# Designing a nanobody against a Pam3 plug gp18 domain-containing protein

The target is a cyanophage baseplate Pam3 plug gp18 domain-containing protein from Alphaproteobacteria: MATIIPFNQSPTANFQFEATFDGKSYIVIVTWNLFGQRFYVNIYDTTGVLILSMPMIGSPDTKDISLTAGYFTTKLVYRVKSNNFEVI

The starting nanobody, numbered sequentially along its chain: QVQLVESGGGLVQAGDSLRLSCAASGRTSSISNMAWFRQAPGKEREFVAAIFWSGSATYYADSVRGRFTISKDNAKNTVNLRMNSLKSEDTAIYYCAALVGWRPIYIDDPDDYDYWGQGTQVTVSS

A model of the two together, with the target as the first chain:
Amino acid sequence: MATIIPFNQSPTANFQFEATFDGKSYIVIVTWNLFGQRFYVNIYDTTGVLILSMPMIGSPDTKDISLTAGYFTTKLVYRVKSNNFEVI
Amino acid sequence: QVQLVESGGGLVQAGDSLRLSCAASGRTSSISNMAWFRQAPGKEREFVAAIFWSGSATYYADSVRGRFTISKDNAKNTVNLRMNSLKSEDTAIYYCAALVGWRPIYIDDPDDYDYWGQGTQVTVSS
């Protein structure tokens, strides 16, 4: 069952949530980058160590473009149509 | 259960520096982040800076980036805001806020924070 975290984009928004990837808890901090004019997804372990940082690439409803690819088997996907993160 | 007390406000001239402190007491071990907000007369409360954990991540409003520095002294349960190159536009009541836990929140939305201090006035004259 996917975990759903709503996130309505705003150019100045900074957003946080906790998620489980590969059975362990992580902290996700979503930030707006003014220079690149796009959101970045930053994933930290529970001790505050940065694991990955990447542009928030959206997914259509029919495909999973995982923001955690190459780091975790659990997927983190942002659905552009519904403005939700999904943890799959 | 968490009490926050700001200090360090005052009247300064443009270009001066000032250091604000926010002392946290009570059940401080559950605090996930602490933030500074400010409110100028006739305006909505606005985000200034936030700090997570023991200083692992910091975020700043664009209007203060490069001039203000947020830091945390874990031994004293104190968050500090060092404000350099102050401008008249920085005149406001500065509030310390704390979030308990890691629930989904907008870091820069004052309505999402659990605990607030009383505020400290900063006045920058030109």

All structures and binding effects here are computed, not measured.

## CDR2 and the target's strands

Does the binder gain affinity with arginine in place of Phe52, alanine in place of Gly55, leucine in place of Ala57 and serine in place of Trp102? Yes, it gains predicted affinity. The pose shifts. Phe52 lay against target Ile29, whereas Arg52 forms a salt bridge with target Glu18, and Leu57 extends a contact with target Tyr44 to Ile27 and Gly48. Charge pairing and added hydrophobic cover plausibly help, though neither is isolated. This variant becomes the incumbent, the design on which further substitutions are made.

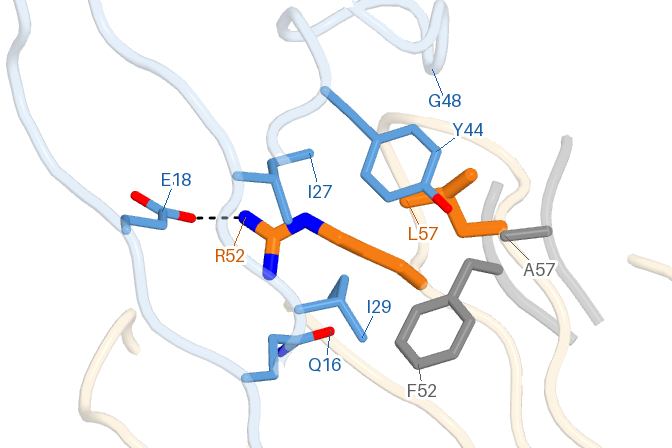
Arginine in place of Phe52 and leucine in place of Ala57 near target Glu18, Ile27 and Tyr44, with old side chains gray, new ones orange and target residues blue. Throughout, dashed lines are the polar contacts of just the one model drawn; some don't hold up in repeat predictions, and the text doesn't count them.

Does the binder attach better with phenylalanine in place of both Arg52 and Ser102, glycine in place of Ala55 and tryptophan in place of Tyr113? No, it is predicted to attach less well. Both phenylalanines find hydrophobic partners, but the salt bridge to target Glu18 disappears, a likely cost. Position 113 makes no lasting contact either way.

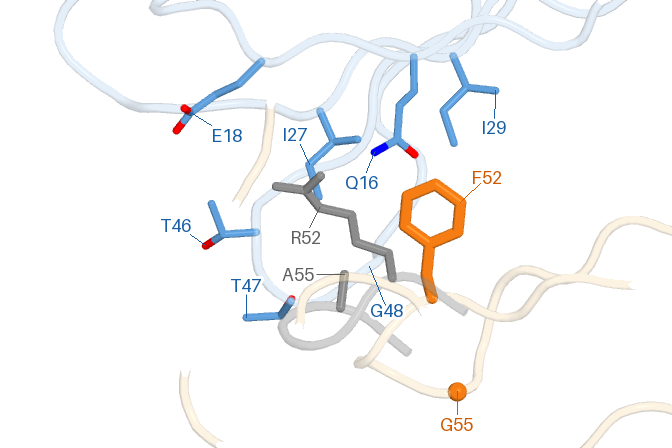
Phenylalanine in place of Arg52 and glycine in place of Ala55, with target Glu18, Ile27 and Thr46.

## CDR3 and the target's loop

Is glycine in place of Ala55, with phenylalanine in place of both Pro104 and Tyr106, bad news? Yes, predicted binding suffers badly, and no reliable complex emerges. Pro104 had nestled against target Ile5, Phe15 and Phe17, while Tyr106 hydrogen-bonded to the backbone of target Asn8. Losing proline's compact, rigid ring may matter.

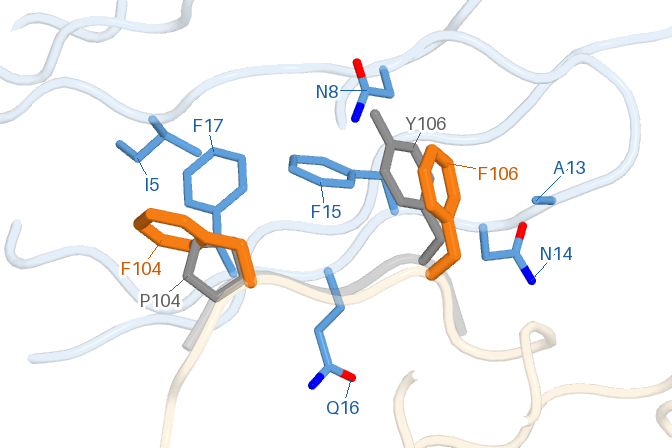
Phenylalanine in place of both Pro104 and Tyr106, with target Ile5, Asn8, Phe15 and Phe17.

Is affinity gained with threonine in place of both Ser54 and Ile105, methionine in place of Tyr106 and phenylalanine in place of Asp108? No, predicted affinity falls steeply. Thr105 adds a hydrogen bond to target Gln16, Met106 gives up the bond to target Asn8 but rests along that loop, and Phe108 covers target Thr12 to Asn14. These contacts do not explain the loss.

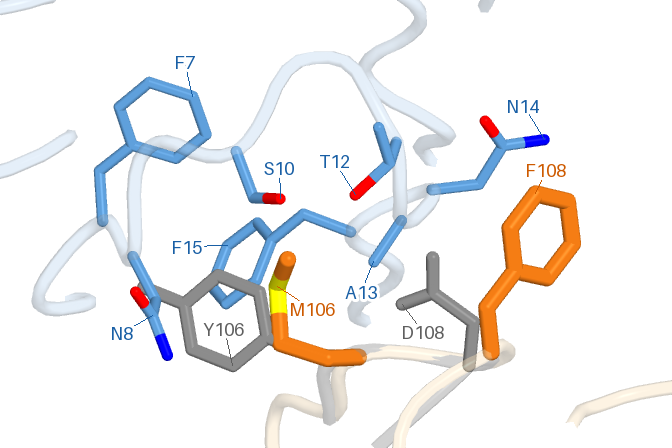
Methionine in place of Tyr106 and phenylalanine in place of Asp108, with target Asn8, Ala13 and Asn14.

Is attachment better with glutamine in place of Asn33 and leucine in place of Tyr106? Yes, it is predicted to improve, and this variant becomes the incumbent. Gln33 preserves CDR1's hydrogen bond to target Gln16, and binder Tyr59 adds another. Leu106 gives up target Phe7 and the backbone bond to Asn8, settling against Asn8, Ser10, Ala13 and Phe15. A compact, branched side chain may fit this loop better.

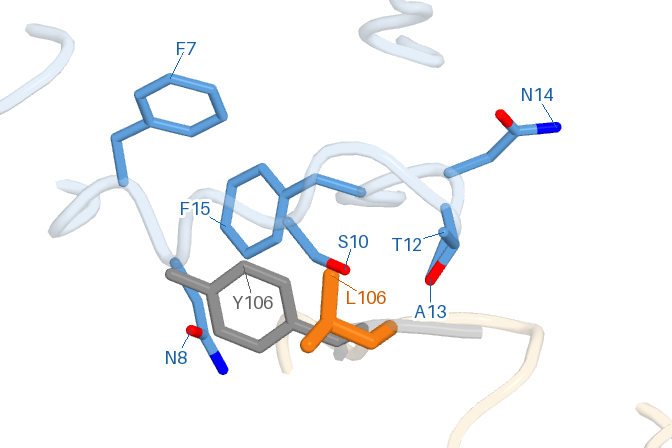
Leucine in place of Tyr106, with target Asn8, Ser10, Ala13 and Phe15.

Does binding suffer with serine in place of Ala55, isoleucine in place of Leu57, glutamine in place of Leu106 and aspartate in place of Ile107? Yes, heavily, by prediction. Gln106 only grazes the loop that leucine fitted. Asp107 adds hydrogen bonds to target Asn14 and Gln16 but loses hydrophobic contact with Ile29. The new bonds probably cannot repay the cost of stripping water from polar groups.

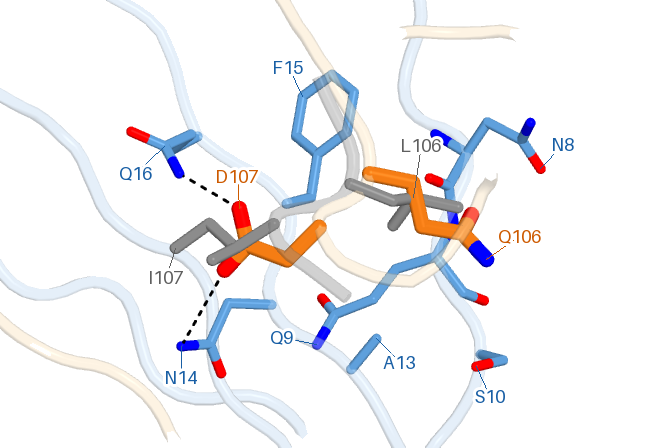
Glutamine in place of Leu106 and aspartate in place of Ile107, with target Asn14, Phe15 and Gln16.

## Around the target's Gln16

Is affinity gained with glycine in place of Ser56 and tryptophan in place of Tyr59? No, the predicted effect is neutral, and the incumbent stays. Position 56 loses only a faint touch on target Thr47. Trp59 keeps the contact with target Ile29 but drops the hydrogen bond to Gln16, suggesting that bond is dispensable.

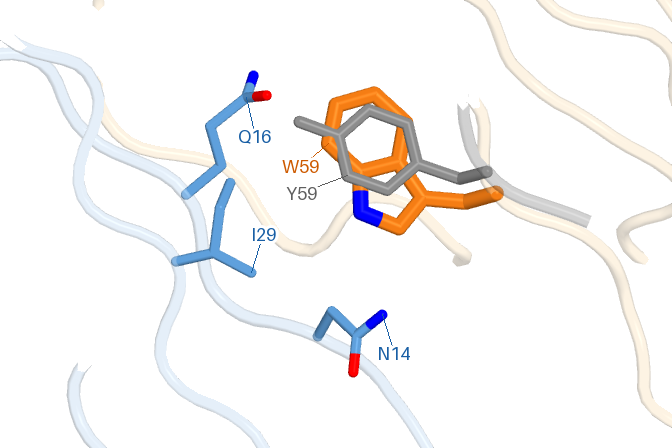
Tryptophan in place of Tyr59, with target Asn14, Gln16 and Ile29.

Is attachment better with isoleucine in place of Ser54, leucine in place of Tyr59, aspartate in place of Leu99 and glutamine in place of Ile105? No, it is predicted to be far weaker, with no dependable pose. Tyr59, Leu99 and Ile105 all bordered target Gln16. Removing an aromatic ring while adding polar groups there may be disruptive, but the cause is unresolved.

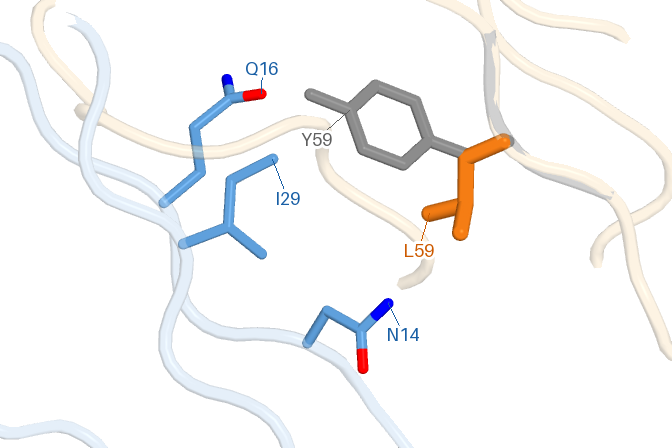
Leucine in place of Tyr59, overlaid on the earlier pose, with target Asn14, Gln16 and Ile29.

## The CDR3 side chains

Is leucine in place of Pro104, with threonine in place of Asp108, bad news? Yes, predicted binding collapses and the pose becomes uncertain. Pro104 sat against target Ile5, Phe15 and Phe17, and Asp108 against Ala13. Leucine is hydrophobic too, so proline's shape may be what counts, although the second substitution could be responsible.

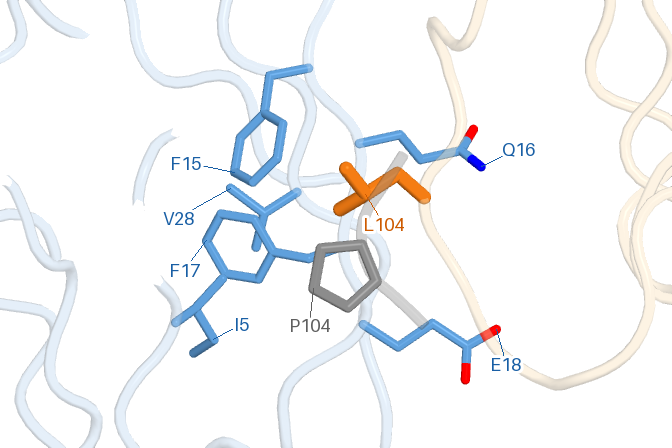
Leucine in place of Pro104, overlaid on the earlier pose, with target Ile5, Phe15 and Phe17.

Does tryptophan in place of Ser102, with tyrosine in place of Leu106, gain affinity? No, it loses predicted affinity. Trp102 touches target Glu18 just as serine did. Tyr106 recovers target Phe7 and the backbone bond to Asn8 but leaves Ser10. Both variants that exchange leucine and tyrosine here favor leucine, though each includes another substitution.

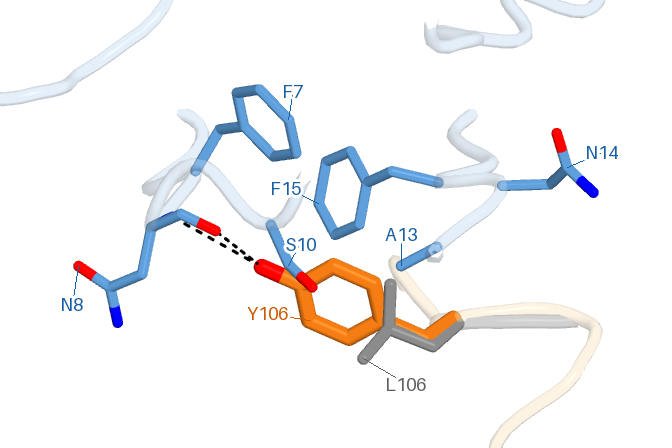
Tyrosine in place of Leu106, with target Phe7, Asn8, Ser10 and Phe15.

Does the binder attach better with phenylalanine in place of Leu106 and serine in place of Asp108? No, it is predicted to attach much less well, and it cannot be placed reliably. Both original residues met target Ala13, so either a rigid ring or the missing carboxylate might unsettle this end of CDR3.

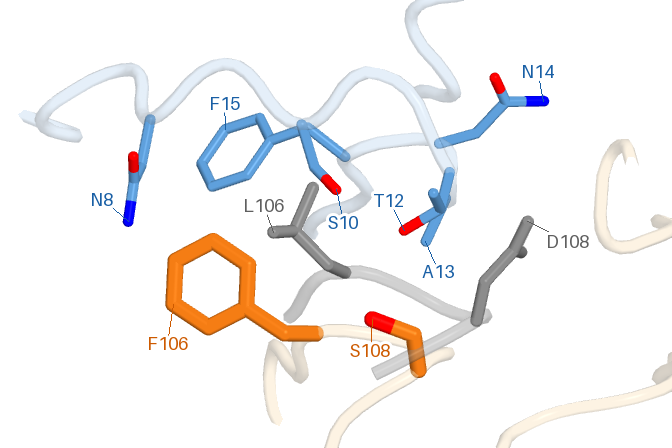
Phenylalanine in place of Leu106 and serine in place of Asp108, with target Ser10, Ala13 and Asn14.

Does binding suffer with glutamine in place of Ala55, aspartate in place of Arg103 and tryptophan in place of Leu106? Yes, the predicted loss is large. Trp106 touches more of the target loop than leucine did, yet broader contact need not mean better fit. Asp103 reverses a charge and loses a light touch on target Gln16, while binder Tyr59 loses its hydrogen bond there. No single cause stands out.

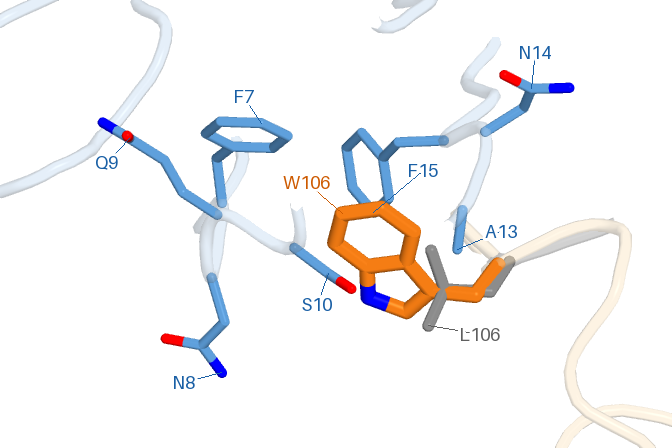
Tryptophan in place of Leu106, with target Phe7, Asn8, Ser10 and Phe15.

## The CDR2 face and CDR3 backbone

Is affinity gained with aspartate in place of Ser54 and tryptophan in place of both Leu57 and Tyr59? Yes, predicted affinity rises, making this variant the incumbent. Trp57 adds target Gln16 and Ile29 to leucine's Ile27 and Tyr44. Trp59 trades its predecessor's bond to target Gln16 for contact with Thr31 and Tyr44. Binder Ser56 gains a backbone hydrogen bond with target Thr46, while Asp54 has no lasting partner. Since Trp59 appeared in a neutral variant earlier, the two rings may work together on this largely hydrophobic face.

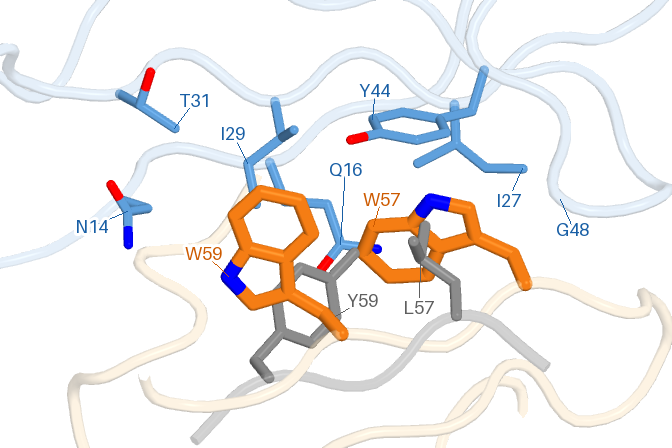
Tryptophan in place of both Leu57 and Tyr59, with target Ile27, Ile29, Thr31 and Tyr44.

Is attachment better with threonine in place of Ser56, leucine in place of Pro104 and phenylalanine in place of Ile105? No, it is predicted to be far poorer, without a trustworthy pose. Ser56 and Ile105 made backbone hydrogen bonds with target Thr46 and Gln16, respectively, which bulkier side chains might disturb. Replacing Pro104 again accompanies a steep loss.

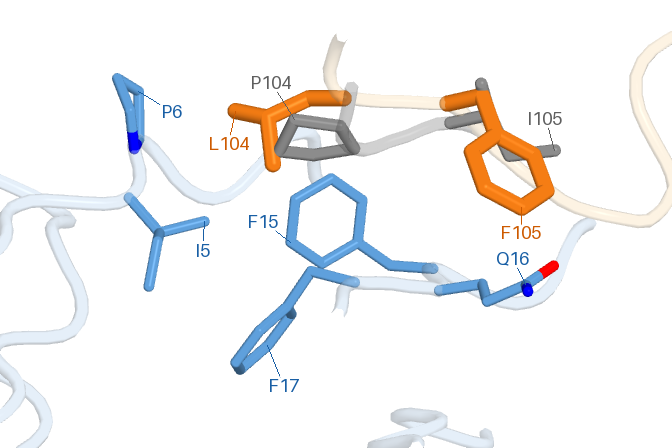
Phenylalanine in place of Ile105 and leucine in place of Pro104, overlaid on the earlier pose, with target Ile5, Phe15 and Gln16.

Is glycine in place of Ala55, with leucine in place of Trp57, bad news? Yes, predicted binding declines. Gly55 loses target Thr46, and Leu57 gives up target Gln16 and Ile29. Binder Trp59 also loses target Thr31 and Tyr44, and Ser56 its backbone bond, suggesting that Trp57 or Ala55 helps seat its neighbors.

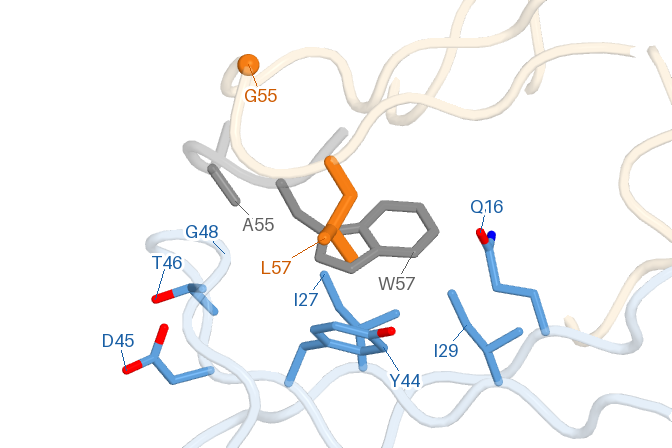
Leucine in place of Trp57 and glycine in place of Ala55, with target Ile27, Ile29, Tyr44 and Thr46.

Is affinity gained with asparagine in place of Gln33, leucine in place of Ser56 and isoleucine in place of Asp108? No, predicted affinity drops sharply, and no credible pose remains. The original residues hydrogen-bonded to target Gln16, Thr46 and Asn14, respectively. Isoleucine cannot reproduce aspartate's side-chain bonding, a plausible part of the loss.

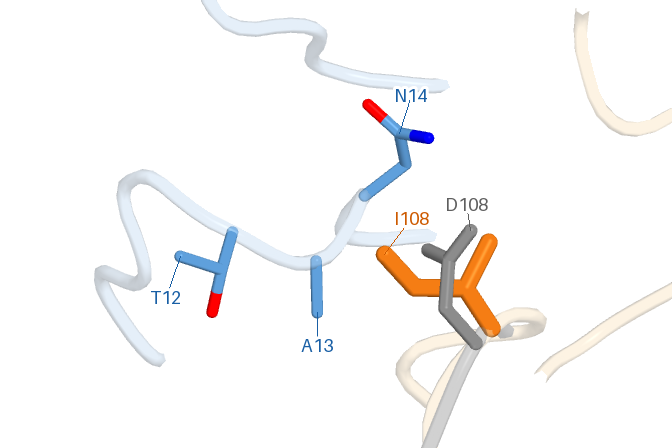
Isoleucine in place of Asp108, overlaid on the earlier pose, with target Thr12, Ala13 and Asn14.

## What the target wants

The best design is the incumbent carrying Trp57 and Trp59, predicted to bind far better than the start: QVQLVESGGGLVQAGDSLRLSCAASGRTSSISQMAWFRQAPGKEREFVAAIRWDASWTWYADSVRGRFTISKDNAKNTVNLRMNSLKSEDTAIYYCAALVGSRPILIDDPDDYDYWGQGTQVTVSS

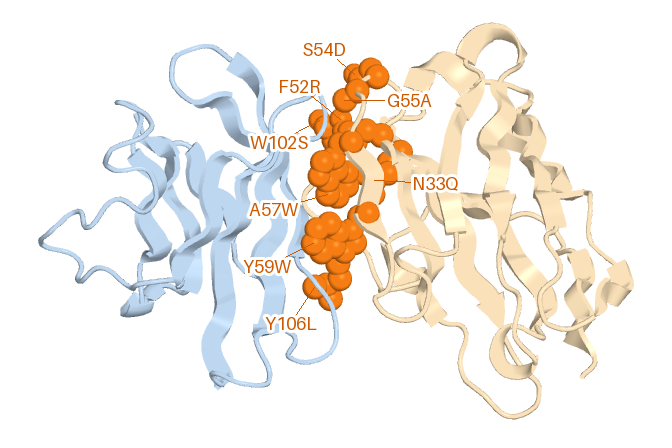
The final complex, with the target pale blue, the binder pale orange and side chains differing from the start as orange spheres.

The predictions favor a CDR3 whose backbone pairs with target Gln16 and Asn14 through Ile105 and Ile107. Around that pairing they favor proline at 104 against target Ile5, Phe15 and Phe17, leucine at 106 against the loop, and aspartate at 108 bonding to target Asn14.

In CDR2 they favor a positive charge at 52 opposite target Glu18, small alanine and serine at 55 and 56 beside target Thr46, and tryptophans at 57 and 59 over target Ile27, Ile29 and Tyr44. Gln33 supplies a hydrogen bond to target Gln16.

They disfavor replacing Pro104 or Asp108, putting polar residues at 105 to 107, and using aromatic rings at 106. Because every variant combines substitutions, each single-position preference remains an inference.